# Side-chain replacements in a nanobody against a putative Actinomycetota toxin

The target is a putative cytotoxic translational repressor, the toxin of a toxin–antitoxin stability system from Actinomycetota.

Target sequence: MTFYIVVTRTAGRQLAERLSESAATACVEFLFGPLADEPHRVGAPLRAPFTGQWRARRGEYRVRYRIDDANGIVYVLDIDHRR

Starting nanobody, numbered sequentially: EVQLVESGGGLVQPGGSLRLSCAASGRLFRLGALAWYRQAPGKGRELVAGITTSGGTAYADSVKGRFTISRDNAKNTLYLQMNSLRPEDTAVYYCVALFGGPDTIYLYREEDFLYWGQGTLVTVSS

Structure prediction before any mutation:
């Protein structure tokens, strides 16, 4: 089952302005490929204070997201680049 | 900052033509799907035309054959050529963008377009 990806304003700004060109490219490919296909597999659930959210670590960046299983949607909440 | 800046709106006679332009940041242009939405007075916003990252295009039925979406990658500029304009085309036209997504613009939801220009008014009146 492929999930629909919603990139929030915060995460979108990070993609547009904060990540390097190569990281932004890789991140978009991850979001609309592996994350969309297997959101429960490519990351791990977070605990308090982010209970109900998930995080995937992808080398130069990490993605925090929320899964709406009932509607088949993944909300991408935050993208952090470590450079 | 990421920006979308529309230009080219104005007053035109029925049957006339206008070309709208949208200047976009290079990263949005490279990684994003781009579209034109419009909002007529008292109406909701509706898709006019879109272009995916792979170059696929889509048009609302009401504009097919009259409007052409195109892009100039060297200038990071999206265009909407509007021919055979009608009074019902009167609206504020918005350039919009989102990152990634399916190769079929009809699968995108309005709320997925994170970046919206300020809009440019097109008035079609005799």
């Amino acid at each position: 089952m492929t999930f629909y990806i919603v990139v929030t304003r915060t995460a979108g700004r990070q993609l547009a302005e904060r990540l390097s060109e190569s990281a932004a490219t890789a991140c978009v490919e991850f979001l609309f490929g592996p994350l969309a296909d297997e959101p429960h597999r490519v990351g791990a659930p977070l605990r308090a204070p982010f209970t109900g959210q998930w995080r995937a670590r992808r080398g130069e960046y990490r993605v925090r997201y929320r899964i709406d299983d009932a509607n088949g949607i993944v909300y991408v909440l935050d993208i952090d680049h470590r450079r | 900052e990421v920006q979308l800046v529309e230009s080219g709106g104005g007053l035109v006679q029925p049957g006339g033509s206008l070309r709208l332009s949208c200047a976009a940041s290079g990263r949005l242009f490279r990684l994003g799907a781009l579209a034109w939405y419009r909002q007529a007075p008292g109406k909701g916003r509706e898709l006019v035309a879109g272009i995916t990252t792979s170059g696929g295009t889509a048009y609302a039925d009401s504009v097919k054959g009259r409007f052409t979406i195109s892009r100039d990658n060297a200038k990071n500029t999206l265009y909407l050529q509007m021919n055979s304009l009608r009074p019902e085309d009167t609206a504020v036209y918005y350039c919009v963008a989102l990152f990634g997504g399916p190769d079929t613009i009809y699968l995108y939801r309005e709320e997925d377009f994170l970046y919206w220009g300020q809009g440019t008014l097109v008035t079609v009146s005799s």

All structures and binding changes described here are computed predictions rather than measurements.

## CDR2, CDR3 and the target's N-terminal strand

The first mutant carries S54N/L98K, at binder positions in CDR2 and CDR3 that lack steady target contacts. If both are introduced, the predicted verdict for binding is improvement, and this mutant becomes the incumbent, the design on which further replacements are made. K98 hydrogen-bonds to target Y4, while N54 makes no lasting contact. The new bond plausibly helps, although neither replacement is tested alone.

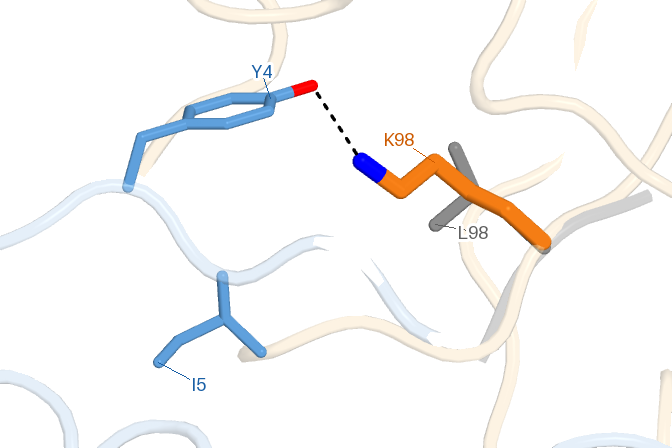
L98K beside target Y4 and I5, with the old side chain gray, the new one orange and target residues blue. In every panel, a dashed line is a polar contact in that particular model; only those that persist from model to model count as bonds in the text.

F99G/D112E alters a ring that rests against target G12, L15 and A16 and a carboxylate that hydrogen-bonds to target Y4. Once these replacements are made, the binder is expected to grip far more loosely than the incumbent. No reliable pose emerges. Lost hydrophobic packing is a likely cause, but the longer acid may contribute.

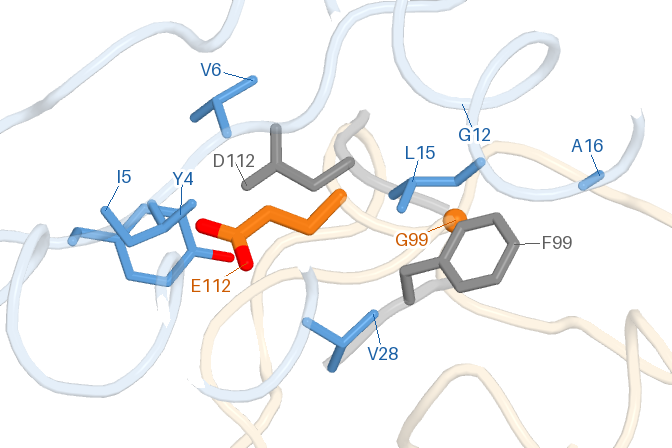
F99G/D112E superposed on the incumbent's pose, near target Y4, G12, L15 and A16.

G101R replaces a CDR3 glycine that grazes target F32. Introducing it decreases predicted affinity. R101 lies against F32 and hydrogen-bonds to its backbone, while binder L107 loses its contacts with target Y4. The added contacts may not repay the cost of fitting a long side chain into this glycine-rich turn.

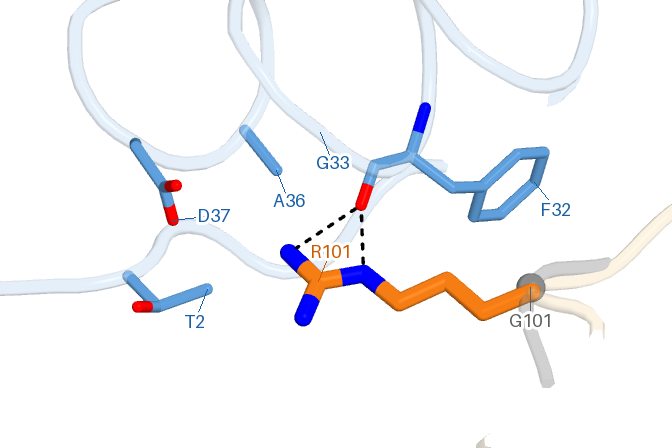
G101R with target F32, G33, A36 and D37.

L107F changes a CDR3 leucine that meets target Y4 through packing and a backbone hydrogen bond. Following the replacement, the modelled complex shows essentially unchanged binding, and the incumbent stays. F107 only brushes Y4, suggesting that the leucine's contacts are dispensable.

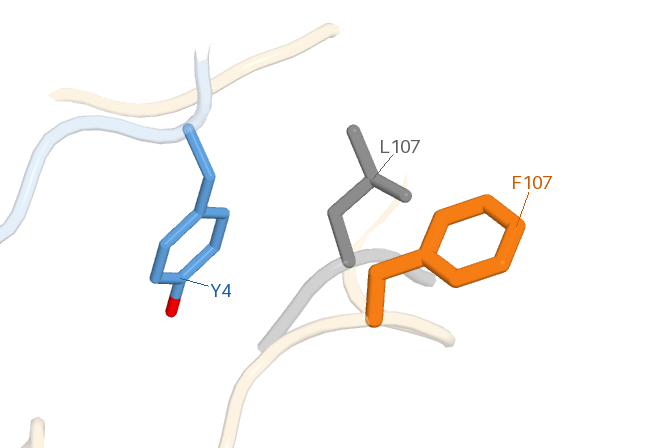
L107F next to target Y4.

## CDR1 and CDR3 on the target helices

L31G removes a CDR1 side chain seated against target A24, T25 and V28. With glycine present, the binder's hold is predicted to loosen greatly. The binder cannot be placed with confidence, probably because this largely nonpolar helical patch needs the leucine's bulk.

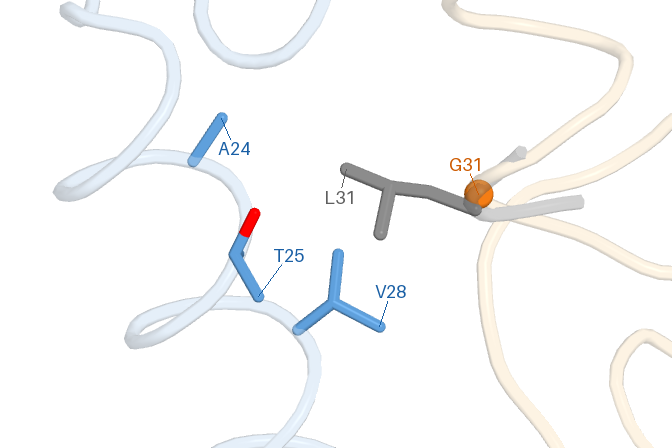
L31G overlaid on the incumbent's pose, with target A24, T25 and V28.

F99T substitutes a small polar residue for the ring covering target G12, L15 and A16. If it is introduced, the computed verdict is severe impairment. No dependable pose results. Together with the earlier glycine mutant, this suggests that a large hydrophobic group must fill the space beside the target's small G12 and A16.

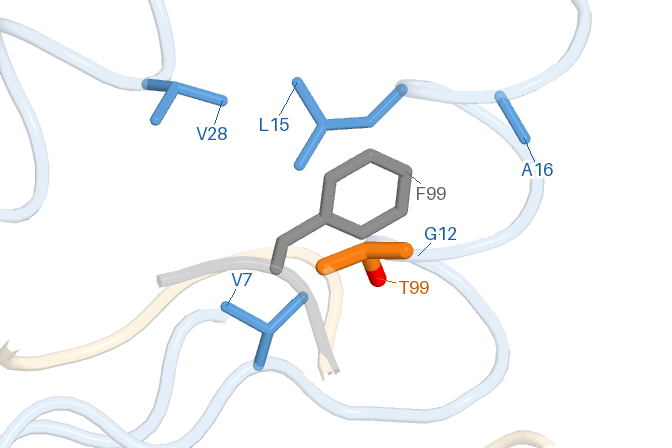
F99T laid onto the incumbent's pose, near target G12, L15 and A16.

## CDR3 around target Y4 and F32

P102Y replaces a CDR3 proline with no persistent target contact. Once it is made, the binder is predicted to grip more tightly, and this mutant becomes the incumbent. Y102 settles against target F32, and binder Y106 gains packing with target Y4, I5 and F32, while binder L107 releases Y4. Removing the proline may let the loop rearrange and bring its aromatic rings against those of the target.

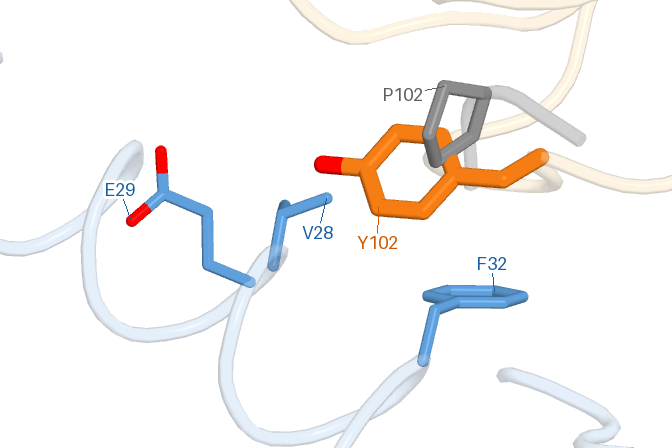
P102Y with target V28, E29 and F32.

I105S shortens a CDR3 residue that leans on target Y4. Introducing it leaves predicted affinity about the same, so it is not carried forward. S105 retains only a glancing contact with Y4, implying that the isoleucine's packing adds little.

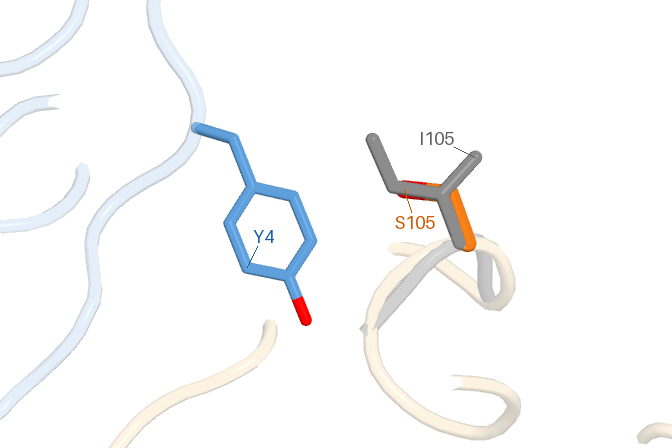
I105S beside target Y4.

G100D places an acid where a CDR3 glycine lightly contacts target V28 and F32. Following this replacement, the modelled complex shows greatly impaired binding. The pose shifts: D100 skims target V7 and F32, and binder Y102 reaches target Y4. Binder K98 loses its hydrogen bond to Y4, and Y106 its packing with target Y4 and I5. A charged side chain probably fits poorly against this nonpolar surface.

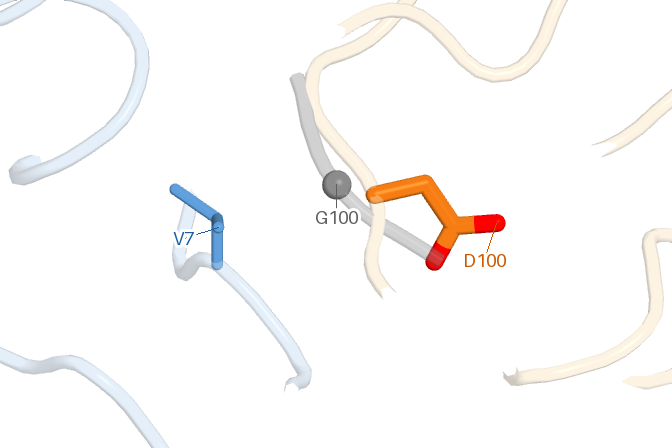
G100D near target V7, with the incumbent superposed on the mutant's pose.

I105F puts an aromatic ring in place of the isoleucine resting on target Y4. Provided it is present, the binder's hold is expected to loosen. F105 finds no stable contact, and binder Y106 loses its packing against target I5. Since serine is tolerated, excess bulk disturbing the neighbouring tyrosine is the likelier explanation.

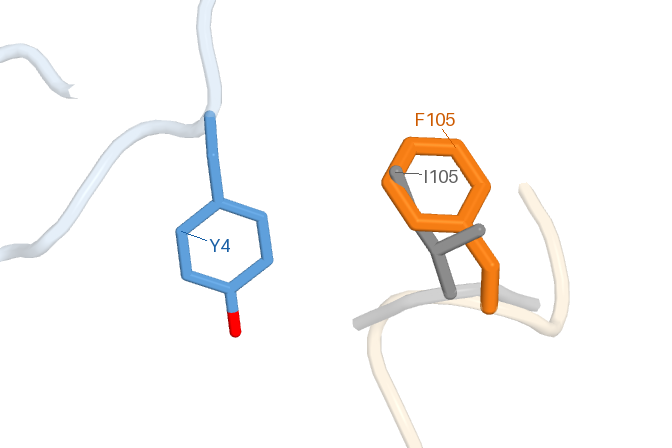
I105F beside target Y4.

## CDR1 and the flanking CDR3 contacts

R27V/G100D pairs the replacement at G100, which grazes target V28 and F32, with one in CDR1. There, R27 hydrogen-bonds to the backbone of target L15, A16 and L19, lies along A16, E21 and A24, and forms a salt bridge with E21. If both are introduced, the predicted verdict is severe impairment. No credible pose is obtained. Valine cannot make the arginine's polar contacts, but G100D is very damaging alone, so the share due to R27V is unknown.

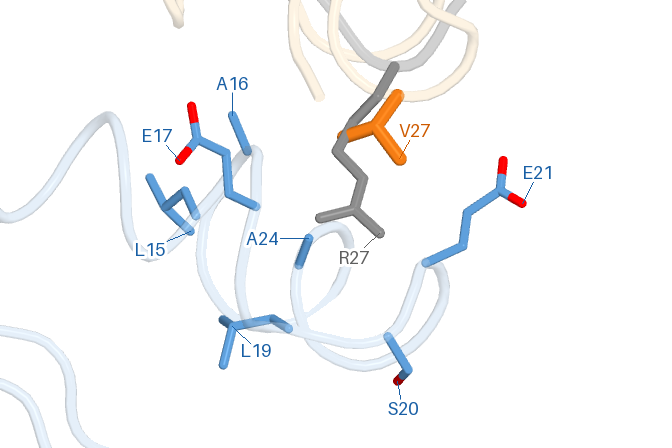
R27V with target L15, A16, L19, E21 and A24.

R27K/Y106M changes the same arginine and a CDR3 tyrosine that contacts target Y4, I5 and F32 and hydrogen-bonds to the I5 backbone. Once both are made, the predicted grip is far looser than the incumbent's. K27 keeps the backbone hydrogen bonds but leaves target E21, against which binder R30 now rests. M106 touches only target Y4. Either set of lost contacts could be responsible.

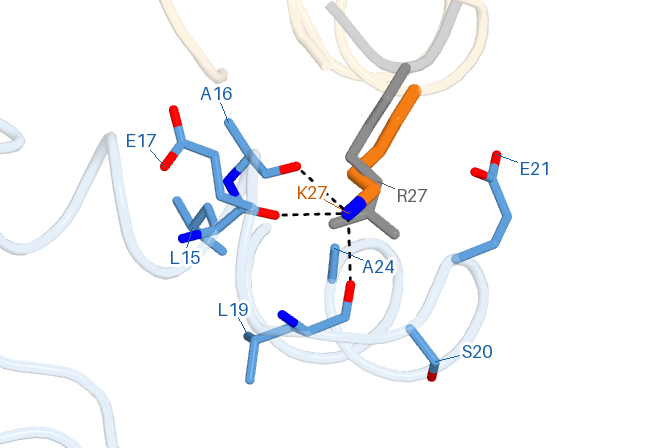
R27K with target L15, A16, L19, E21 and A24.

L31I exchanges the leucine on target A24, T25 and V28 for its isomer. Introducing it sharply decreases computed affinity. I31 reaches only A24. Hydrophobicity alone appears insufficient, and branching closer to the backbone probably prevents the side chain from spanning the patch.

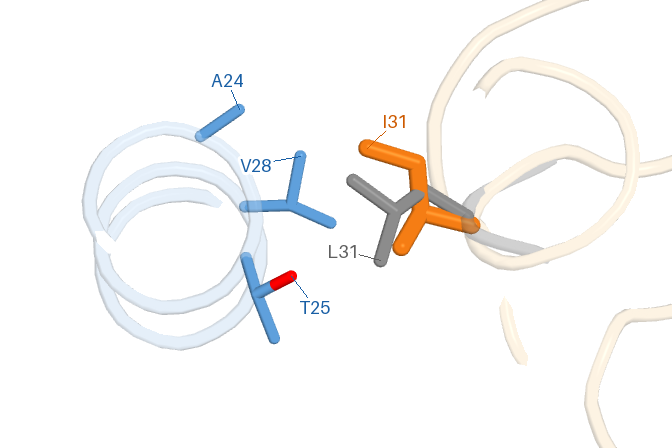
L31I with target A24, T25 and V28.

Y115L alters a residue at the end of CDR3 that only skirts target G12, R13 and A16. Following the replacement, the complex shows much weaker predicted binding. The pose becomes uncertain, which such light contacts do not explain. The tyrosine may support the loop's conformation.

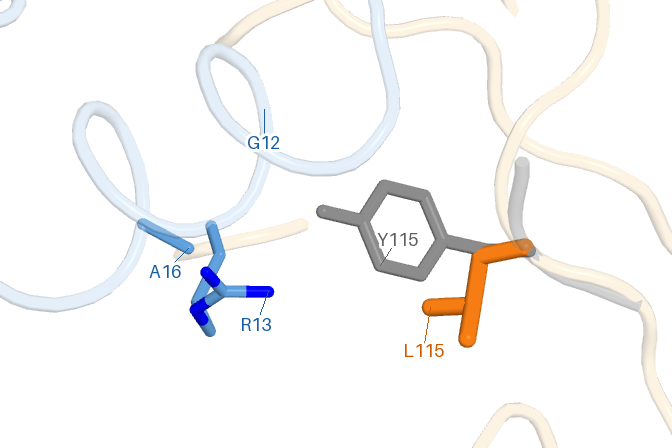
Y115L overlaid on the incumbent's pose, near target G12, R13 and A16.

L31Q/Y115I replaces both the leucine covering target A24, T25 and V28 and the tyrosine bordering target G12, R13 and A16. With this pair present, the binder's hold is predicted to loosen drastically. No reliable placement is found. A polar amide probably suits the leucine's patch poorly, but both positions are sensitive and their effects cannot be separated.

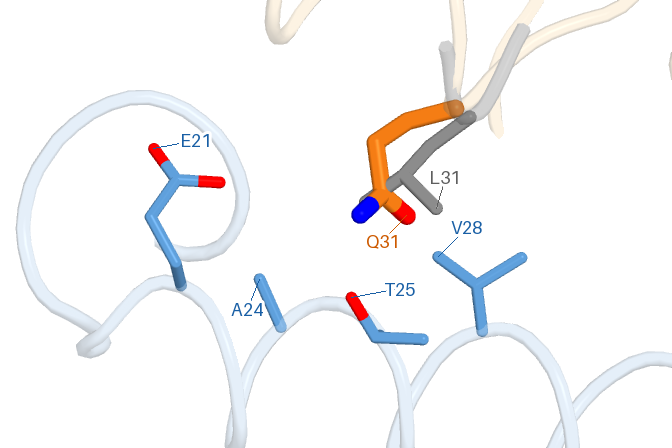
L31Q superposed on the incumbent's pose, with target E21, A24, T25 and V28.

Y106E substitutes an acid for the ring bridging target Y4, I5 and F32. If it is introduced, the computed verdict is impairment. E106 keeps only the Y4 contact and lacks the hydrogen bond to the I5 backbone. Methionine shows the same losses, suggesting that a flexible chain cannot stand in for the broad tyrosine ring.

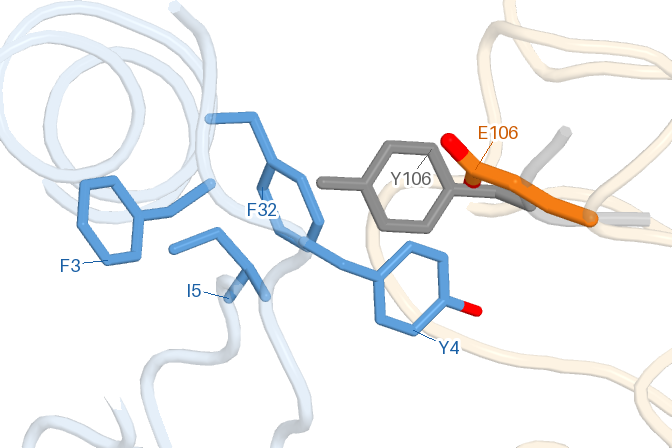
Y106E with target F3, Y4, I5 and F32.

G32L adds a side chain at a CDR1 position with no steady target contact. Once it is made, the binder is expected to grip more tightly, and the mutant becomes the incumbent. L32 itself stays off the target. Binder L28 now rests on target E21 and A24, while R27 gives up its packing with target A16 and E21 and its bond to the L15 backbone. Binder E1 also approaches the like-charged target E17. The benefit is probably indirect, perhaps through reshaping or stiffening of CDR1.

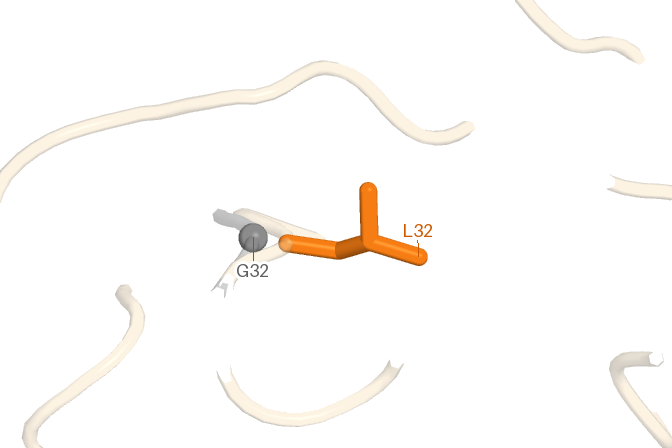
G32L, with no target residue near enough to be drawn.

## The interface as a whole

The best design carries G32L/S54N/L98K/P102Y. Its interface is modelled with confidence, and its predicted binding is far better than that of the starting nanobody.

Final sequence: EVQLVESGGGLVQPGGSLRLSCAASGRLFRLLALAWYRQAPGKGRELVAGITTNGGTAYADSVKGRFTISRDNAKNTLYLQMNSLRPEDTAVYYCVAKFGGYDTIYLYREEDFLYWGQGTLVTVSS

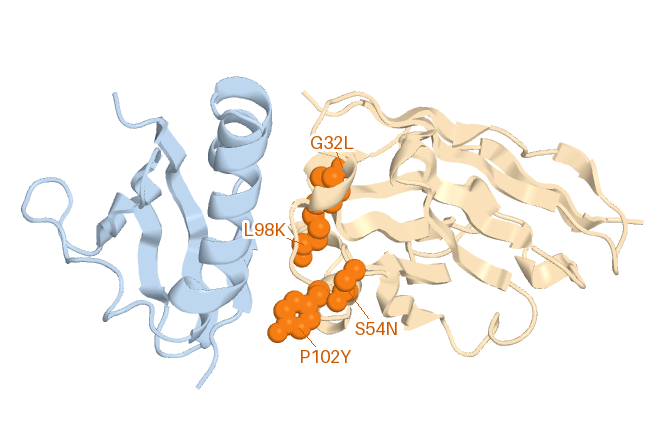
The final complex, with the target pale blue, the binder pale orange and side chains that differ from the start as orange spheres.

The predictions favor a binder with well-fitted hydrophobic anchors: leucine at 31 on target A24, T25 and V28, phenylalanine at 99 on target G12, L15 and A16, and tyrosine at 106 across target Y4, I5 and F32. Polar contacts surround them, with binder K98 and D112 bonding to target Y4, R30 to target E21 and T25, and R27 to the target backbone at A16 and L19. None of these polar residues is tested alone.

The predictions also favor binder L32, Y102 and Y115, possibly for loop shape, since none makes a steady contact in the final complex. They tolerate serine at 105 and, in an earlier incumbent, phenylalanine at 107. They disfavor shrinking or reshaping the anchors, placing a bulky ring at 105, and replacing binder G100 or G101 with the charged residues tried.